User: Which surface of NrdH-redoxin from Virgibacillus does this minibinder cover?

Target sequence: MTRQKVVIYTSDNCSACKKVVERMNTWGVDYIEKNISNNGSYLKDLQDKGIFGTPATFVDDYSVLGFQESKLKYELSMIDSQDYFRNYYEEYDS

Starting binder: GMKKIKKVAKLVVKQIFEALGLPEDEEEKFVKKVLKAIKKIDDEKKAYNELISQITKFLKKKKLLKKEVKKDGSWETLEVEDTSFMIKLN

Backbone model:
Amino acid sequence: MTRQKVVIYTSDNCSACKKVVERMNTWGVDYIEKNISNNGSYLKDLQDKGIFGTPATFVDDYSVLGFQESKLKYELSMIDSQDYFRNYYEEYDS
Amino acid sequence: GMKKIKKVAKLVVKQIFEALGLPEDEEEKFVKKVLKAIKKIDDEKKAYNELISQITKFLKKKKLLKKEVKKDGSWETLEVEDTSFMIKLN
């Protein structure tokens, strides 16, 4: 019986990576961190998935590139799709 | 080979444009420019360096590049908004 599997690919000197990790810690989310700066196999793994940036957060098979707090919350089931899309600045709801 | 770098160029440009919220038609124009520049190059490592150079120049011109770290032309980190992009030749 397993909760969502969360993997965060990070790199050295990456301020957005620190933001994602800090948010995951604040939210109490268990995750595996794979730092690509000191392990070339992690870099190859990420690029084989067609992703060329960090932080790259995988929630099961769904990926979030960069620090995107609302998208992370959505993929983590912390907010539903109505809230996620409604919060895209209500001005889009013309 | 060169088939791989064309694929990498398209994916990296797409990911950068998505991170910046830039228009799809501008993305297509930039991809064409990058591919034309790479097409002239017969060395894979030089072609990757050209890809990085084209992206770096584009980001600098738009004042969207926050930080650039380059190591021996092997790979580079380009910070754009809340994403750090890495283009590395294996």

Reply: It covers the target's loop from Gly50 to Thr54 and the neighbouring stretch from Leu65 to Phe67. The binder's first helix rests against target Phe52, while its third strand forms backbone hydrogen bonds with target Phe52 and Thr54. All structures and binding effects here are computed predictions, not laboratory measurements.

User: What does p.Leu11Phe do in the binder's first helix?

Reply: The modelled interface deteriorates. Leu11 packs against target Phe52, whereas the mutant has no reliable predicted pose. A rigid aromatic ring may be too bulky here.

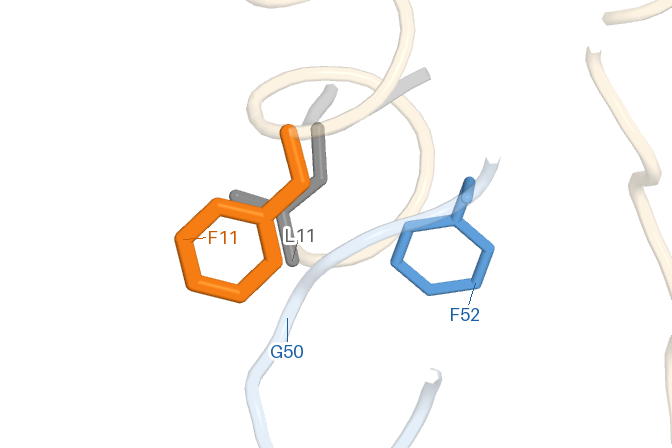
Replacement p.Leu11Phe near target Gly50 and Phe52, with the old side chain gray, the new one orange and target residues blue. In every panel, a dashed line is a polar contact in that particular model; the text counts only contacts that most of the models share.

User: And p.Gln15Leu, a turn further along?

Reply: The modelled interface deteriorates sharply. Gln15 hydrogen-bonds to the backbone of target Gly50 and Phe52 and touches target Leu65. Leucine cannot make those bonds, which may explain why the mutant's placement becomes uncertain.

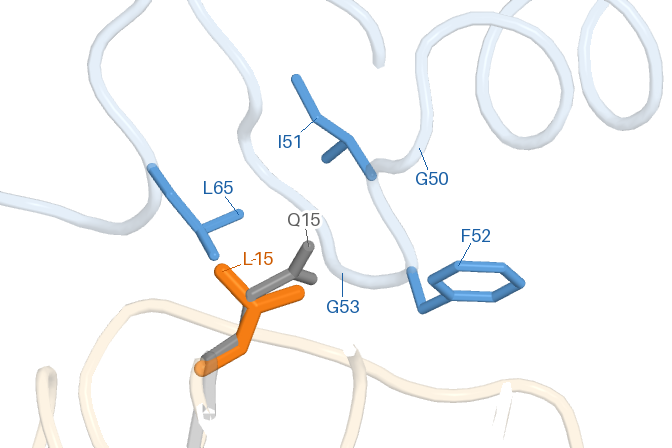
Replacement p.Gln15Leu, overlaid on the earlier pose, near target Gly50, Phe52 and Leu65.

User: What about p.Asn90Ser at the binder's end?

Reply: The modelled interface is essentially unchanged. Neither residue holds a lasting contact with the target, although binder Met86 loses touch with target Ser11. The starting binder remains the best design so far.

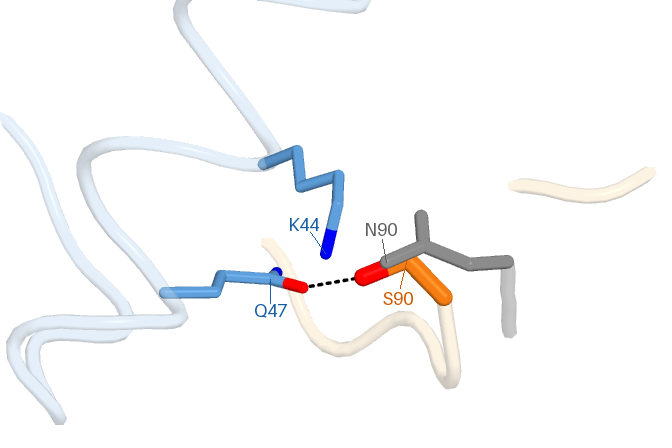
Replacement p.Asn90Ser with target Lys44 and Gln47.

User: How does p.Phe85Leu fare in the third strand?

Reply: It makes the modelled interface deteriorate. Both side chains meet target Leu65, but binder Thr83 loses its contact there, while binder Gln15 gains one with target Ile51. The smaller leucine may support this patch less well.

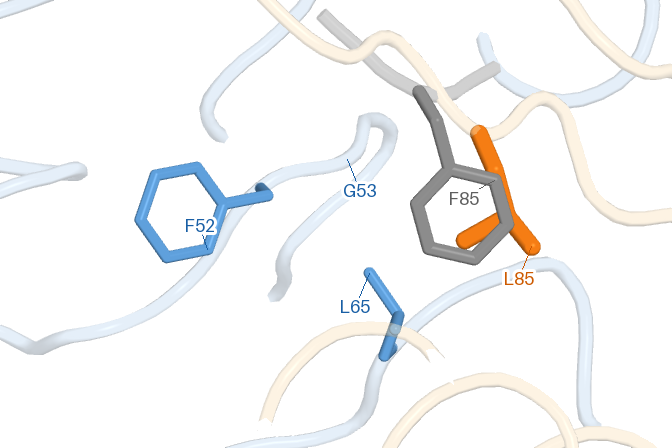
Replacement p.Phe85Leu with target Phe52, Gly53 and Leu65.

User: Suppose p.Leu11Phe is combined with p.Asp82Leu?

Reply: The modelled interface deteriorates greatly, with no dependable pose. Binder Asp82, in a loop, forms a salt bridge with target Lys19 and both packs against and backbone-bonds to target Phe67. Leucine cannot keep the salt bridge, but p.Leu11Phe is harmful alone, so the loop replacement's own effect is unclear.

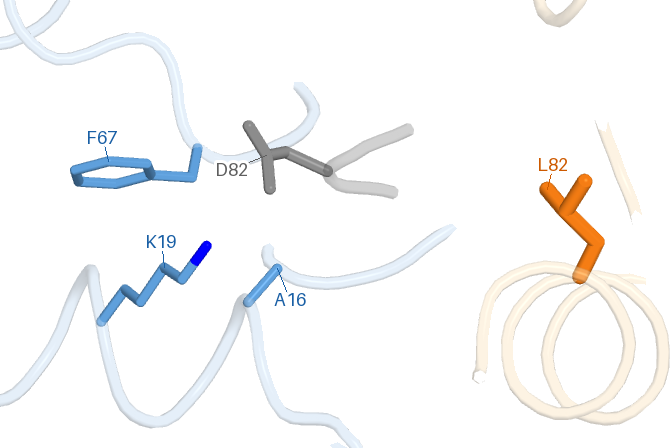
Replacement p.Asp82Leu, overlaid on the earlier pose, near target Lys19 and Phe67.

User: What happens with p.Val12Leu in the first helix?

Reply: The modelled interface holds about level, and the replacement is not kept. Leucine packs against target Phe52 as valine does, so a slightly larger aliphatic group seems tolerated. Binder Thr83 gains contact with target Gly53, while binder Met86 loses its hydrogen bond to target Gln47.

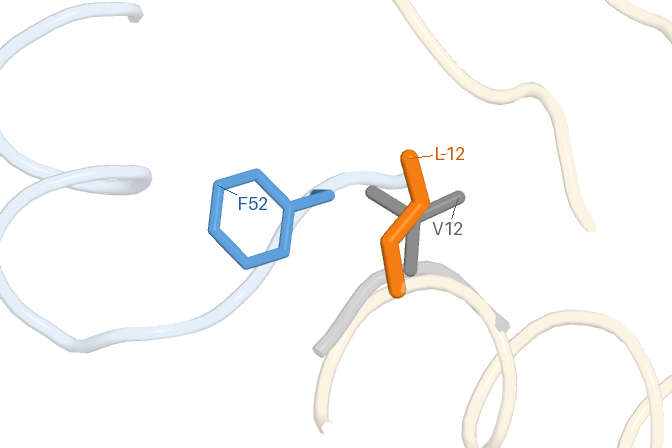
Replacement p.Val12Leu with target Phe52.

User: And p.Lys88Pro in the third strand?

Reply: The modelled interface improves, making this the best design so far. Lys88 lies against target Leu43, whereas proline meets target Phe52, where its compact nonpolar ring plausibly suits the aromatic surface. Binder Thr83 and Met86 also gain contact with target Gly53, though Met86 lets go of target Ser11 and Gln47.

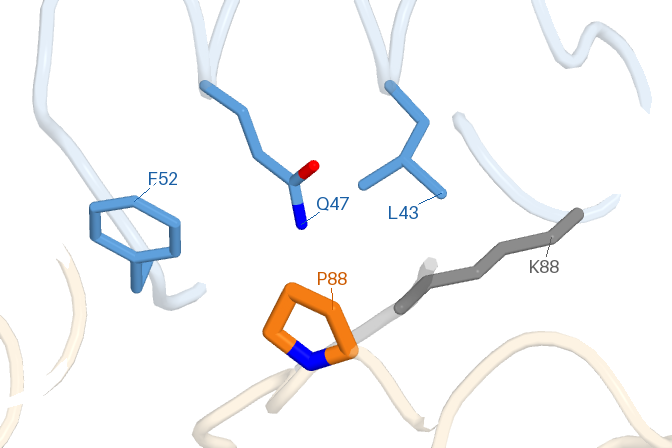
Replacement p.Lys88Pro with target Leu43, Gln47 and Phe52.

User: What follows from p.Leu11Ile together with p.Val12Arg?

Reply: A large deterioration of the modelled interface, and no trustworthy pose. Both original residues touch target Phe52, and Leu11 now also touches target Gly50. Altered branching or a charge in this nonpolar cluster could be responsible, but the effects cannot be separated.

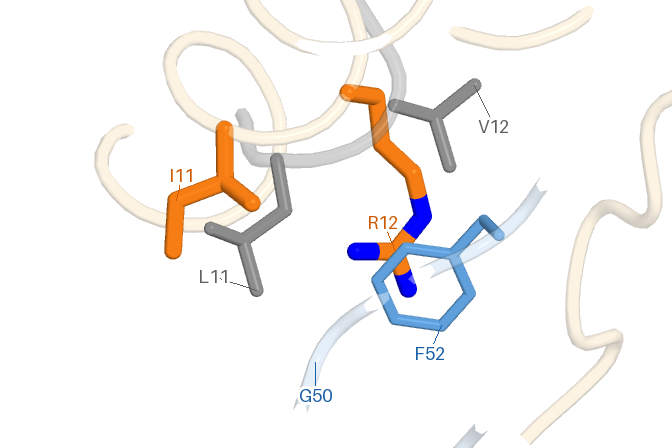
Replacements p.Leu11Ile and p.Val12Arg with target Gly50 and Phe52.

User: How about p.Val12Tyr with p.Gln15Met?

Reply: The modelled interface deteriorates severely, leaving the binder's position unresolved. Tyrosine may crowd target Phe52 where valine fits, and methionine lacks glutamine's hydrogen-bonding amide. This mutant alone cannot apportion the loss.

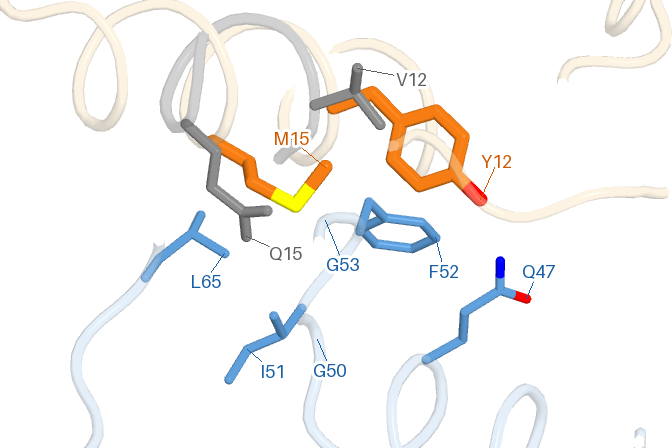
Replacements p.Val12Tyr and p.Gln15Met, overlaid on the earlier pose, near target Gly50, Phe52 and Leu65.

User: What does p.Met86Ile do in the third strand?

Reply: It improves the modelled interface and joins Pro88 in the best design so far. Isoleucine keeps methionine's packing against target Ile36, Gly53 and Thr54, and its backbone bond to target Phe52. Being beta-branched, it may steady the strand. Elsewhere, binder Glu79 gains a hydrogen bond to target Ser15, and binder Thr83 leaves target Gly53.

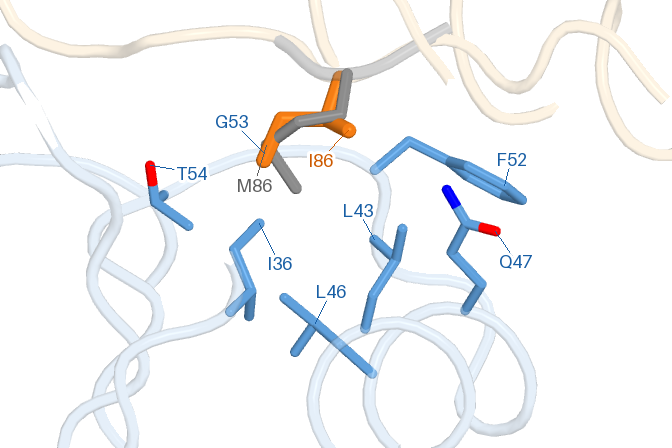
Replacement p.Met86Ile with target Ile36, Phe52, Gly53 and Thr54.

User: And p.Glu81Asp, in the loop before that strand?

Reply: Here the modelled interface deteriorates. Glu81 only grazes target Lys19, and aspartate makes no persistent contact. The shorter side chain probably holds its charge too far from the lysine.

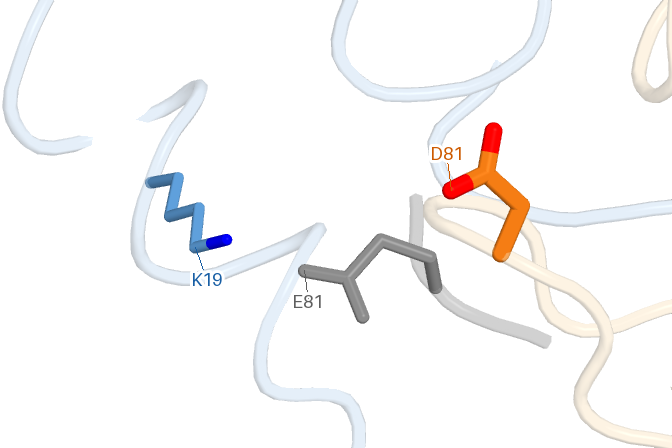
Replacement p.Glu81Asp with target Lys19.

User: What about p.Lys67Met plus p.Lys71Glu in the first strand?

Reply: The modelled interface deteriorates with this pair. Both lysines brush target Asn13, and neither new residue keeps a stable contact. Such faint contacts explain little, and neither replacement can be singled out.

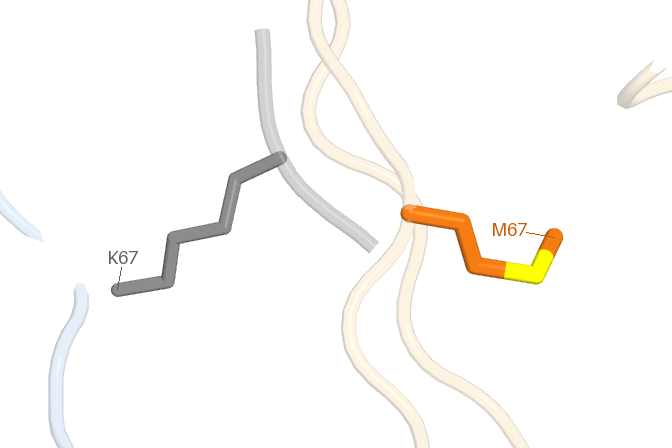
Replacement p.Lys67Met, with the old binder overlaid on the new pose and no target residue close enough to draw.

User: How do p.Glu18Asp and p.Ala19Val fare in the first helix?

Reply: Together they improve the modelled interface, and both enter the best design so far. Binder Val19 reaches target Leu65, which alanine does not, while position 18 stays out of regular contact. Added hydrophobic packing is a plausible reason, though neither replacement is tested alone.

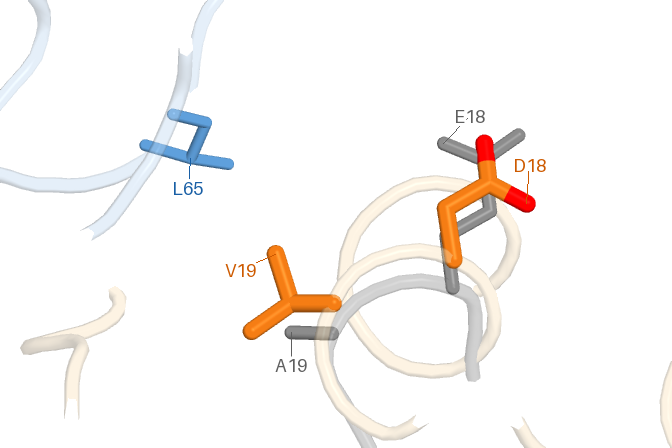
Replacements p.Glu18Asp and p.Ala19Val with target Leu65.

User: And p.Asp43Glu, in a binder loop?

Reply: The modelled interface stays much the same, so the binder keeps Asp43. The charge is preserved, and neither residue engages the target consistently.

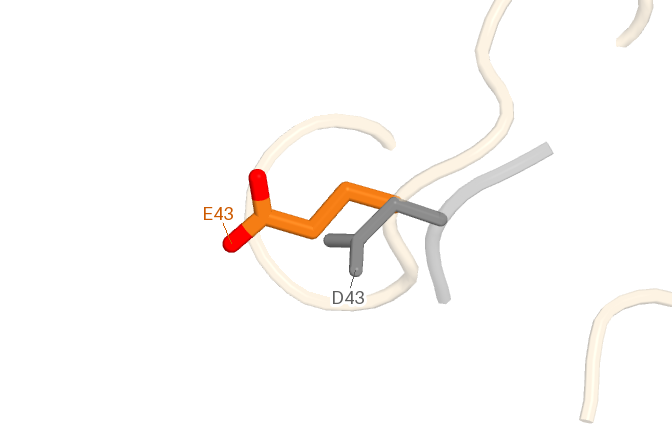
Replacement p.Asp43Glu, with no target residue close enough to draw.

User: What comes of p.Lys71Thr in the first strand?

Reply: No real change in the modelled interface, and Lys71 stays. By now the lysine has no sustained target contact, and threonine adds none.

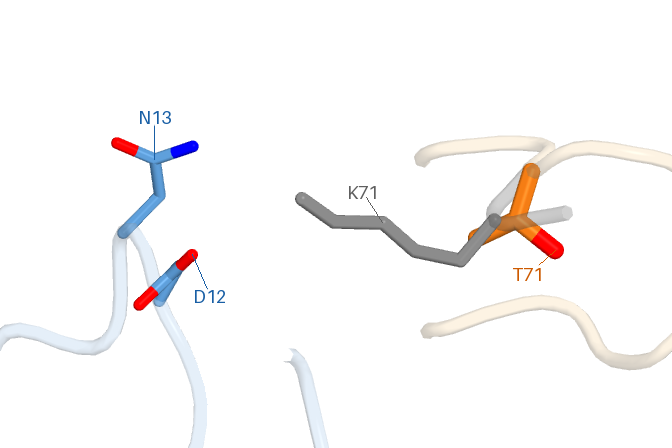
Replacement p.Lys71Thr with target Asp12 and Asn13.

User: What about reversing a loop charge with p.Asp82Lys?

Reply: The modelled interface is about as good as before, and Asp82 is retained. Lysine gives up the salt bridge to target Lys19 but keeps the backbone bond and packing with target Phe67. It gains a salt bridge to target Glu91 and a hydrogen bond to target Tyr92, which also bonds with binder Val19. These new partners may offset the loss.

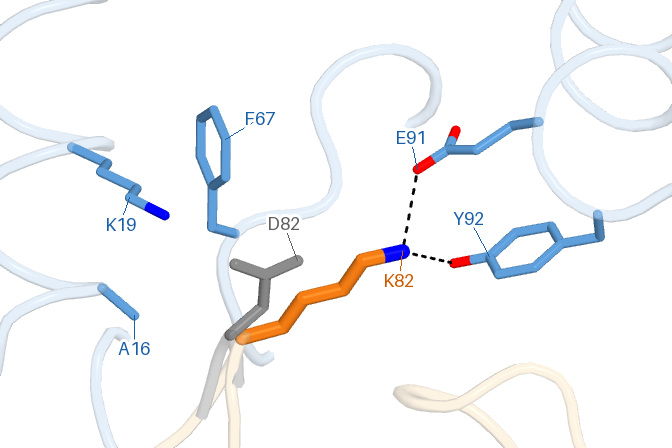
Replacement p.Asp82Lys with target Lys19, Phe67, Glu91 and Tyr92.

User: And p.Ile86Lys in the third strand?

Reply: This mutant's modelled interface deteriorates. Lysine keeps the contact with target Ile36 and the backbone bond to target Phe52, but loses isoleucine's packing on target Gly53 and Thr54. Binder Glu79 also loses target Ser15, although binder Gln15 and Phe85 gain contacts with target Ile51 and Leu65, respectively. A flexible, charged chain seems a poorer fit here.

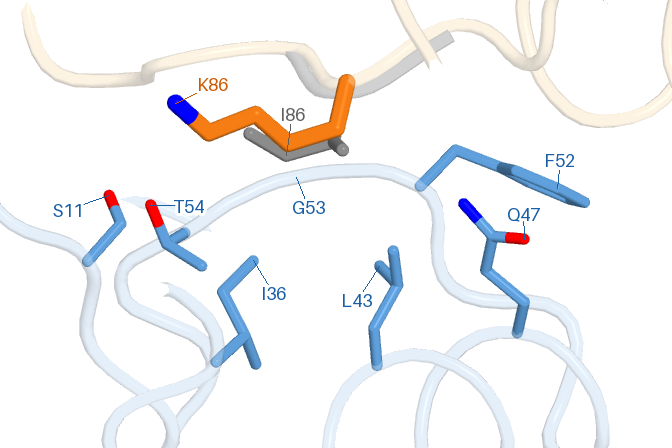
Replacement p.Ile86Lys with target Ile36, Phe52, Gly53 and Thr54.

User: What does p.Gln15Met do by itself?

Reply: The modelled interface deteriorates markedly. Methionine nestles against target Ile51, Phe52 and Leu65, and binder Trp75 gains contact with target Ser37, but the hydrogen bonds to the backbone of target Gly50 and Phe52 disappear. Together with the leucine result, this suggests that nonpolar packing cannot substitute for the amide.

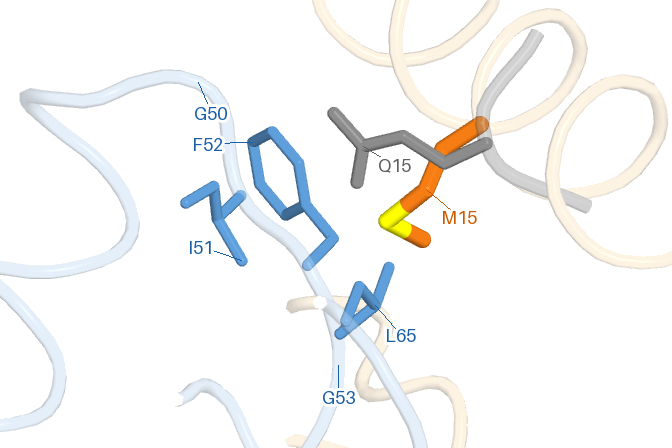
Replacement p.Gln15Met with target Gly50, Ile51, Phe52 and Leu65.

User: And p.Trp75Tyr in the second strand?

Reply: The modelled interface improves, and the replacement is kept. Tyrosine packs against target Leu43 just as tryptophan does. The smaller ring may fit more comfortably, but the contacts do not explain the gain.

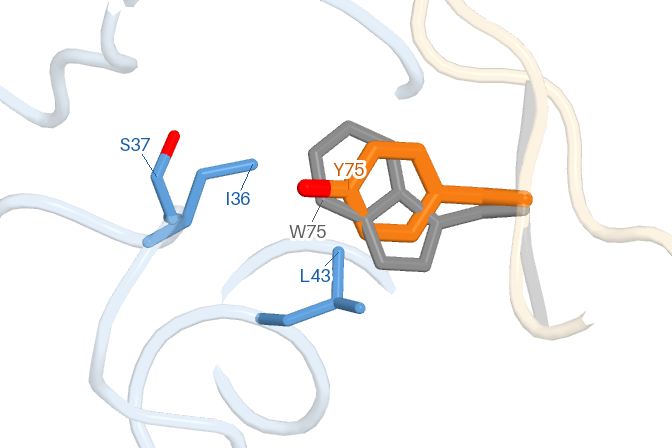
Replacement p.Trp75Tyr with target Ile36, Ser37 and Leu43.

User: Which design is best overall?

Reply: The one carrying p.Glu18Asp, p.Ala19Val, p.Trp75Tyr, p.Met86Ile and p.Lys88Pro. Its modelled interface is greatly improved over the start, and its pose is predicted with confidence.

Final binder: GMKKIKKVAKLVVKQIFDVLGLPEDEEEKFVKKVLKAIKKIDDEKKAYNELISQITKFLKKKKLLKKEVKKDGSYETLEVEDTSFIIPLN

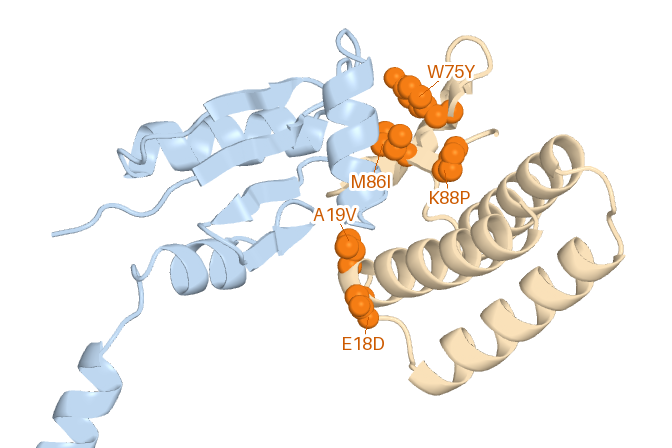
The whole final complex, with the target pale blue, the binder pale orange and side chains that differ from the start as orange spheres.

User: What does this target want from a binder?

Reply: The predictions favor a nonpolar cluster around target Phe52, supplied by binder Val8, Leu11, Val12 and Pro88, with leucine also tolerated at position 12. Beside it, they favor binder Gln15, whose amide bonds to the backbone of target Gly50 and Phe52.

Along the third strand and preceding loop, binder positions 82, 84 and 86 pair through their backbones with target Phe67, Thr54 and Phe52. Isoleucine is preferred at 86, against target Ile36 and Gly53, and phenylalanine over leucine at 85. Binder Val19 and Thr83 cover target Leu65, and binder Tyr75 suits target Leu43.

At the polar edge, binder Glu79 bonds to target Ser15, and binder Glu81 and Asp82 form salt bridges with target Lys19, though position 82 also accepts lysine. The predictions argue against phenylalanine at binder position 11, lysine at 86, a shorter acid at 81 and, most strongly, a nonpolar substitute for Gln15.